# Substitutions at a nanobody–flavoredoxin interface

The target was flavoredoxin from Clostridia, possibly a single domain of it.

Target sequence: MREMKFSDMSKEMLEQLQRGAFITVKDKDGNTNTMTIAWGSIGYMWNKPIFTAMVRYSRYTYDIIERSNEFTVSFPINNDLKNELSICGRKSGRDIDKFKDCNLNPLESKNVDAPIIKECDLYMECKVVYKQEMNEDGFLDNNVKDKCYPDGDYHVLYYGEILSVYMND

Starting nanobody, 118 residues: QVQLQESGGGLVQPGGSLRLSCAASGSTFGIKITGWYRQVPGKERELVATIFYNGKTYFADSARGRFTISRGNAKNTVYLQMNNLKPEDTAVYYCWSKGEYDYSEATWGQGTQVTVSS

Backbone model:
């Protein structure tokens, strides 16, 4: 796998993110989950490359990332995984084994306990350095709040230091 | 199928308390989010409180500090404890539940009337 800077493929990562990527988490008890994400940011904060992940309170991923403070993001840049992204964004890992049901193969990552997804081709490994629960008072555009959070199922923002970015192929 | 039955509504004086119950029956394994909306006649429904499968809770500003939401030991019943009730809390209170993701269809109860009269 080819190592790269966090900025080398940032356009491709952000474009693919809008179509979906897999956030994957694992805690010290071995509980593992993957989930489709389509929102996030790539930035530079605290003299660190940062990926900001967003996870709602209701998600099984939330339960795990709160204990692990680590995650990977696997991007299917060159692979068509539309069906797998749809299932992993619509079904709960509390109810099904998403790896098995989607034929997604977890591979050992380099720097964190959370695995990467073999069927993707661009990988980001992250360690959370800061988190922030969203406050409804922070929404200055009430249309965003009302459309995205009608049930009070707000995201937590996880600011993950990007430890490694690498590509298969 | 999930079915929801509310109970505990009624008439109460300002400053009083009520405890609403939402009992779920049927195929309850898929329930991950349970909450309460209320509706004043002629107005849109508004969220009051939400409880998530992991025990995390959310409260609208109108409810925060006065209301609590909890799940019973058997996990099939969710309670809304309403304290220090005000006339503006008068509404029909609806229990609702859904799965973990936005695409899950919500199931609604029939509603229970809460009236806070001066």
């Amino acid at each position: 796998m080819r190592e790269m800077k966090f900025s080398d493929m940032s356009k491709e990562m952000l474009e693919q993110l809008q179509r979906g990527a897999f956030i994957t988490v694992k805690d010290k008890d071995g509980n593992t989950n993957t989930m489709t994400i389509a929102w996030g940011s790539i930035g530079y904060m605290w003299n660190k490359p940062i990926f900001t992940a967003m996870v709602r309170y209701s998600r099984y991923t939330y339960d795990i990332i709160e204990r692990s403070n680590e995650f990977t993001v696997s991007f299917p840049i060159n692979n068509d995984l539309k069906n797998e992204l749809s299932i992993c964004g619509r079904k709960s890992g509390r109810d099904i084994d998403k790896f098995k049901d989607c034929n997604l193969n977890p591979l050992e990552s380099k720097n964190v306990d959370a695995p990467i997804i073999k069927e993707c081709d661009l990988y980001m490994e992250c360690k959370v350095v800061y988190k922030q629960e969203m406050n409804e008072d922070g929404f200055l555009d009430n249309n965003v709040k009302d459309k995205c959070y009608p049930d009070g199922d707000y995201h937590v923002l996880y600011y993950g230091e990007i430890l490694s970015v690498y590509m298969n192929d | 199928q999930v079915q929801l039955q509310e109970s505990g509504g009624g008439l109460v004086q300002p400053g009083g308390s009520l405890r609403l119950s939402c009992a779920a029956s049927g195929s309850t394994f898929g329930i991950k989010i349970t909450g309460w909306y209320r509706q004043v006649p002629g107005k849109e429904r508004e969220l009051v409180a939400t409880i998530f499968y992991n025990g995390k809770t959310y409260f609208a500003d109108s409810a925060r500090g006065r209301f609590t939401i909890s799940r019973g030991n058997a996990k099939n019943t969710v309670y809304l404890q309403m304290n220090n009730l005000k006339p503006e809390d008068t509404a029909v209170y609806y229990c609702w539940s859904k799965g973990e993701y936005d695409y899950s269809e919500a199931t609604w109860g029939q509603g229970t009337q809460v009236t806070v009269s001066s």

The site on the target included a loop around Y57, S58 and R59, a basic stretch from R90 to R94, and acidic patches at E133 to D137 and D151 to D153. Numbering is sequential along each chain and follows no antibody scheme. All structures and binding effects here were predicted by computation, not measured.

Each step modified the parent, the best design up to that point.

## Step 1

N54->K with D102->Y ranked far worse. In the parent, binder N54 hydrogen-bonded to target D63 and the Y57 backbone, while D102 formed salt bridges with target R56 and R59. The variant could not be placed reliably, so the cause remained unclear.

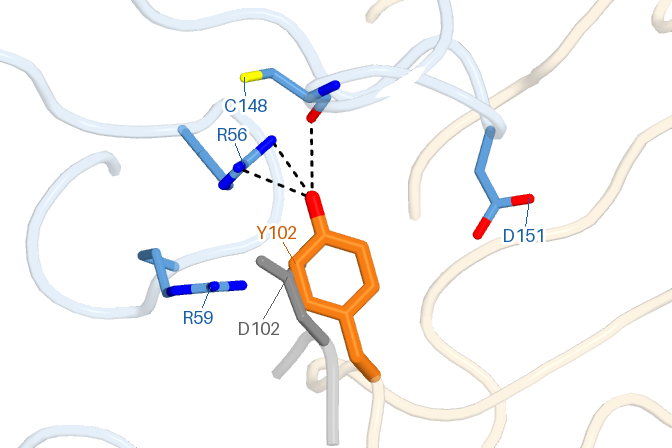
D102->Y near target R56 and R59, with the old side chain gray, the new one orange and target residues blue. These views use one predicted model apiece and draw its polar contacts as dashes; the text goes by what most predictions agree on, which may be fewer bonds.

## Step 2

Y101->F ranked better and was carried forward. Removing the hydroxyl from this CDR3 residue cost hydrogen bonds to target K98 and the K91 backbone, but the ring still lay against R59 and G89 to K91. Packing apparently mattered more here than those polar bonds.

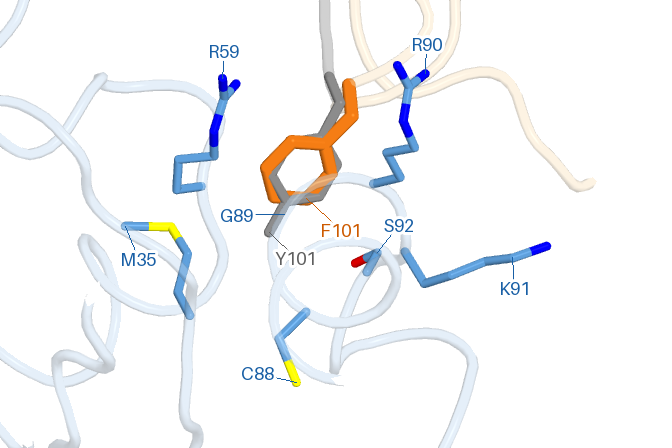
Y101->F among target M35, R59, R90 and K91.

## Step 3

S104->D with A106->R was predicted to be advantageous, and both entered the parent. Neither original CDR3 residue touched the target consistently, nor did D104. Binder R106 formed a salt bridge with target D151, a plausible source of the gain, although it was not tested alone.

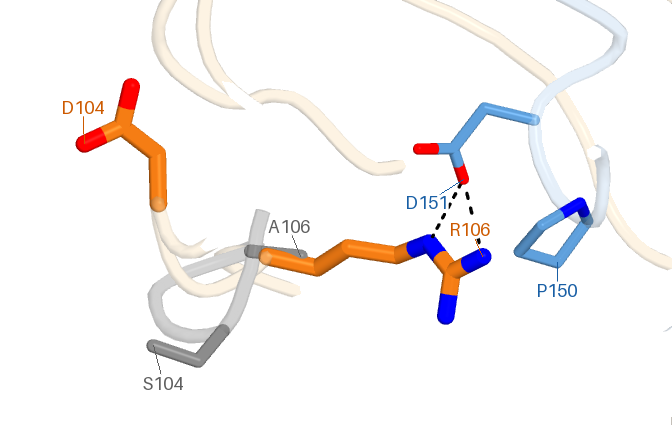
A106->R and S104->D, with target P150 and D151.

## Step 4

The combination of K56->R, Y58->W and F101->M ranked worse. In CDR2, R56 preserved the salt bridge to target E133, but W58 lacked tyrosine's hydrogen bond to E136. In CDR3, M101 no longer reached target S92. Either loss could have contributed.

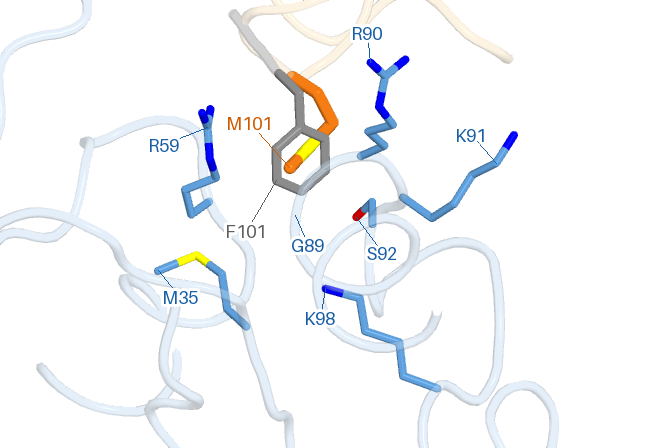
F101->M beside target R59, R90, K91 and S92.

## Step 5

K98->R and D102->I together ranked better, giving a new parent. Binder K98 had paired with target D151, whereas arginine's broader charged group engaged both D151 and D153. Binder I102 traded salt bridges to target R56 and R59 for nonpolar contact with P150, so those bridges seemed dispensable in this combination.

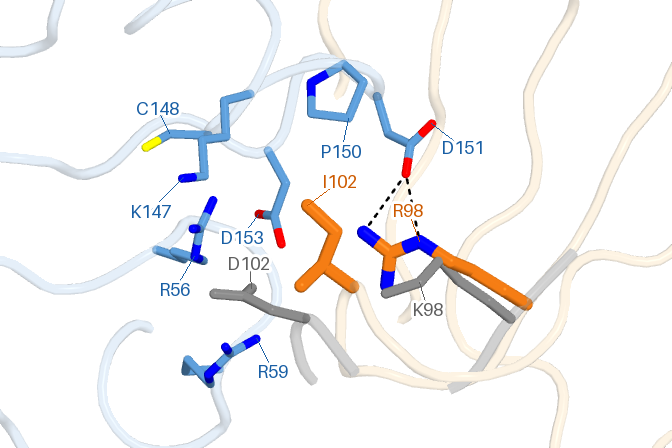
D102->I and K98->R, with target R56, R59, P150, D151 and D153.

## Step 6

F29->S was predicted to be tolerated, ranking about level with the parent, and was not adopted. This CDR1 phenylalanine only grazed target D95 and serine made no lasting contact, so there was probably little to lose.

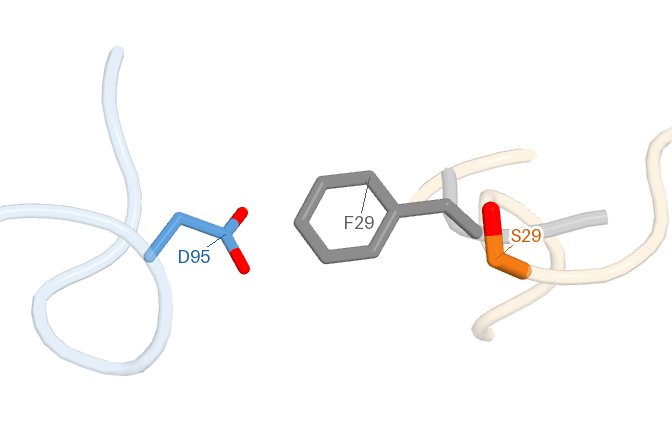
F29->S near target D95.

## Step 7

K56->W with E100->S was predicted to be severely damaging. Binder W56 stayed against target Y57 but could not form the salt bridge to E133. In CDR3, E100 had touched target S58, R59 and S92 and paired with R94; serine only hydrogen-bonded to the R90 backbone. Losing two charge pairs likely outweighed the contacts gained elsewhere.

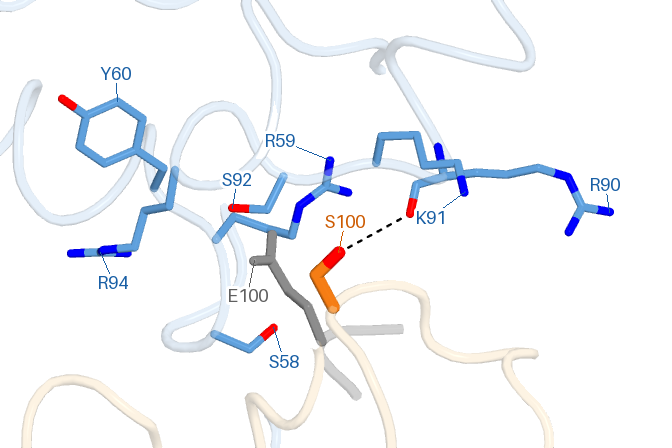
E100->S among target S58, R59, R90, S92 and R94.

## Step 8

With I33->V and E100->Q, the design ranked worse. The shorter valine in CDR1 scarcely reached target S58. Binder Q100 kept a hydrogen bond to target S92 but, being neutral, lost the R94 salt bridge. Even conservative substitutions can remove contacts, though their separate costs were unresolved.

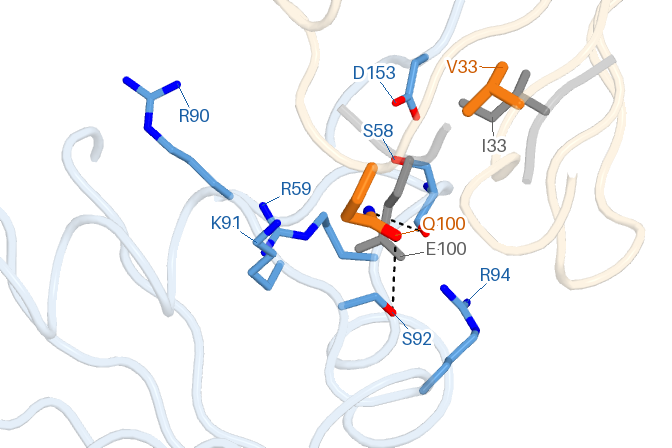
E100->Q and I33->V, with target S58, R59, S92 and R94.

## Step 9

Y53->L, Y103->D and E105->P ranked better as a set, and all were kept. Binder position 53 in CDR2 gave up most of its contact with target R94, and position 103 stopped touching target R90. Position 105 made no stable contact either way. The contacts did not explain the gain; proline may have stiffened CDR3.

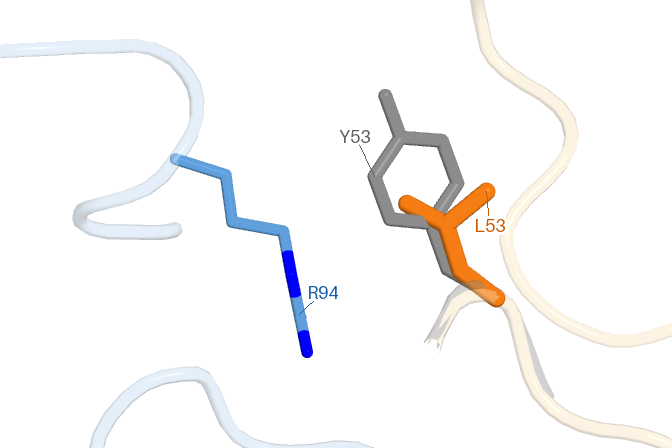
Y53->L beside target R94.

## Step 10

F101->R was predicted to be damaging. Phenylalanine had rested against target R59 and R90 to S92. Arginine gained a hydrogen bond to the target's G89 backbone, but lost most of that packing and brought a positive charge near R90, which probably repelled it.

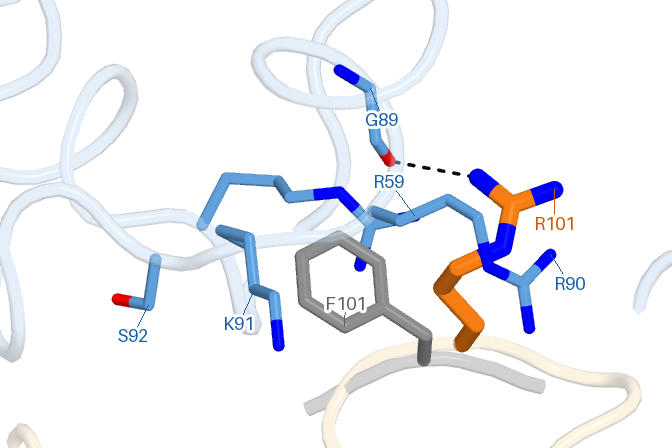
F101->R near target R59, G89 and R90.

## Step 11

Combining T50->H, N54->M and W96->H gave a design that ranked far worse. Binder H50 retained the hydrogen bond to the target's D151 backbone, but H96 lost tryptophan's packing against that residue. Binder M54 still touched target D63 without asparagine's hydrogen bonds to D63 and Y57. As in step 1, N54 was a suspect but was not changed alone.

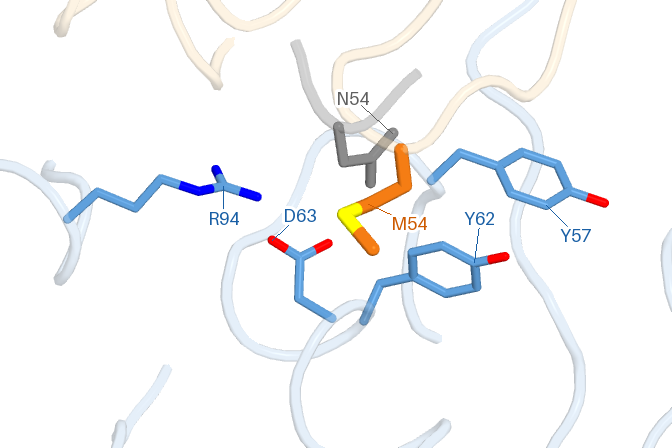
N54->M beside target Y57, Y62 and D63.

## Step 12

I33->S with F101->I was predicted to be highly damaging. Binder S33 lost contact with target S58, and of the four target residues that the ring had covered, I101 touched only R90. Both smaller side chains probably left the surface poorly filled.

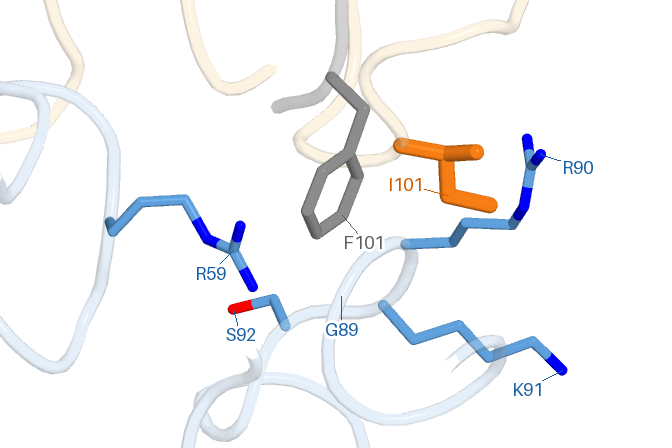
F101->I among target R59, R90, K91 and S92.

## Step 13

T50->E, K56->Q and R98->G jointly ranked far worse, and no dependable binding arrangement emerged. The substitutions removed the positive charges that had paired with target E133, D151 and D153, and put an acid where threonine had met D151. Charge mismatch was a reasonable inference.

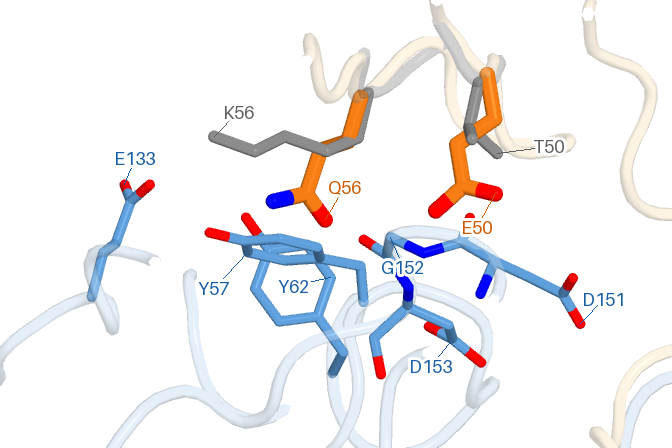
K56->Q and T50->E, overlaid on the parent's pose, near target Y57, E133 and D151.

## Step 14

The set T50->S, F52->W and F101->Y was predicted to be strongly damaging. Binder S50 lost the hydrogen bond to the target's D151 backbone. Binder W52 gained one to target D153 but left Y57, while Y101 restored a residue disfavored in step 2. Several costs may have added up.

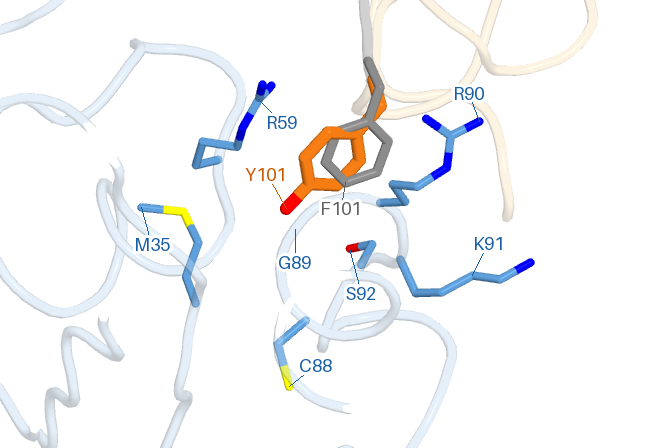
F101->Y beside target R59, G89, R90 and K91.

## Step 15

F101->L ranked worse. Leucine maintained contact with target R59 and R90 but not K91 or S92. This single substitution suggested that hydrophobicity was not enough, and that a broad, flat ring fitted the surface better.

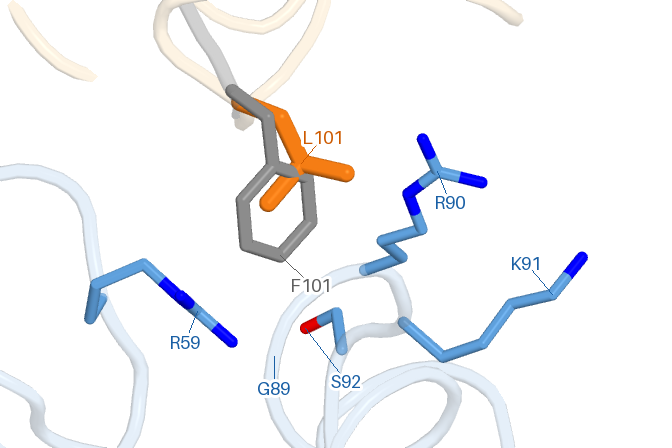
F101->L near target R59, R90, K91 and S92.

## Step 16

F101->Y with R106->A, both returns to starting residues, ranked far worse. Tyrosine recovered its hydrogen bond to the target's K91 backbone, while alanine forfeited the salt bridge to target D151. The result agreed with steps 2 and 3 without separating the two effects.

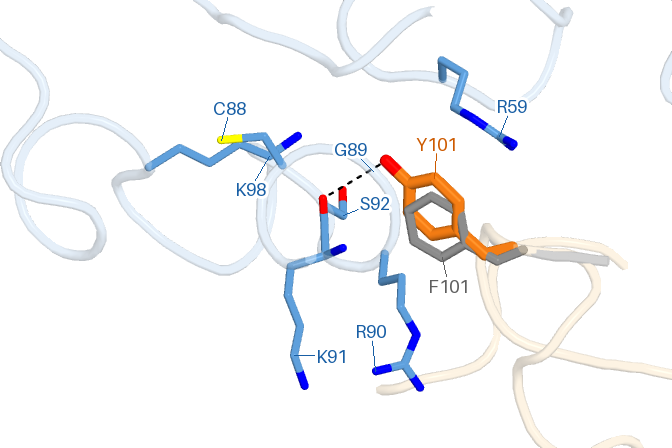
F101->Y with target R59, R90, K91 and K98.

## Step 17

Y58->R, F101->P and R106->P were together predicted to be very damaging. Binder R58 exchanged the hydrogen bond to target E136 for others to Y57 and the M134 backbone. Binder P101 touched only target R90, and P106 lost the D151 salt bridge. Two new prolines may also have distorted CDR3.

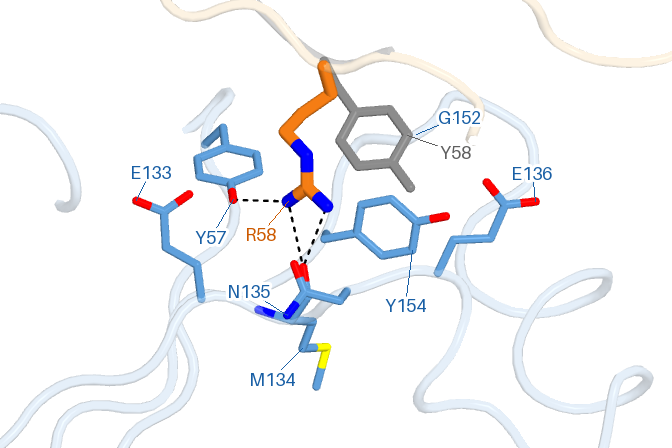
Y58->R among target Y57, M134, E136 and Y154.

## Step 18

E100->Q paired with I102->M ranked worse. Binder Q100 replaced the salt bridge to target R94 with a hydrogen bond and lost contact with S58 and S92. Binder M102 reached target C148 as well as P150. Taken with steps 7 and 8, this pointed to a preference for glutamate at 100, though no variant isolated it.

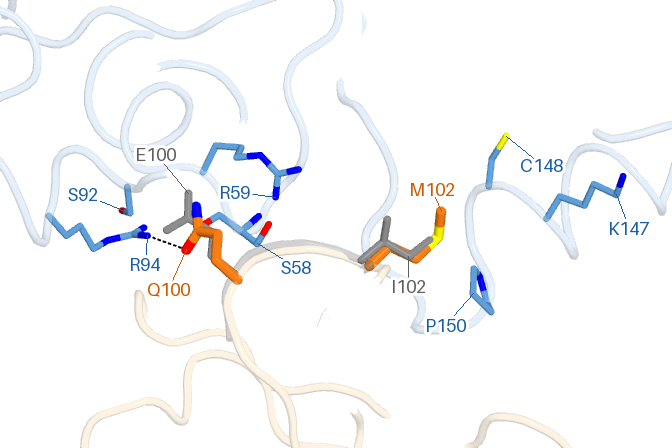
E100->Q and I102->M, with target S58, R94, C148 and P150.

## The resulting design

The best design came from step 9 and ranked far better than the start, with a confidently predicted interface. It carried Y53->L, K98->R, Y101->F, D102->I, Y103->D, S104->D, E105->P and A106->R.

Final sequence: QVQLQESGGGLVQPGGSLRLSCAASGSTFGIKITGWYRQVPGKERELVATIFLNGKTYFADSARGRFTISRGNAKNTVYLQMNNLKPEDTAVYYCWSRGEFIDDPRTWGQGTQVTVSS

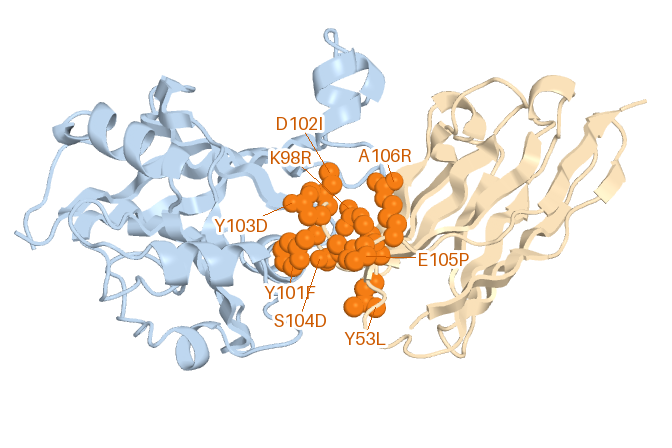
The final complex, with the target pale blue, the binder pale orange and side chains that differ from the start as orange spheres.

## What this target wants from a binder

The predictions favored complementary charges: binder R98 and R106 at the target's D151 patch, binder K56 at target E133, and binder E100 at target R94. The clearest preference was for phenylalanine at binder position 101, against target R59 and R90 to S92, where it outranked tyrosine, leucine and arginine in single substitutions.

Favored designs also kept hydrogen-bonding side chains at binder Y37, T50, N54 and Y58, and nonpolar packing from I33, F52 and W96, joined by I102. Support for these came from contacts or combined substitutions and was less direct. Binder positions 29, 53 and 103 accepted the loss of an aromatic ring.

The predictions argued against removing the favored charge pairs, shrinking the side chains at binder positions 33 and 101, or placing a positive charge beside target R90.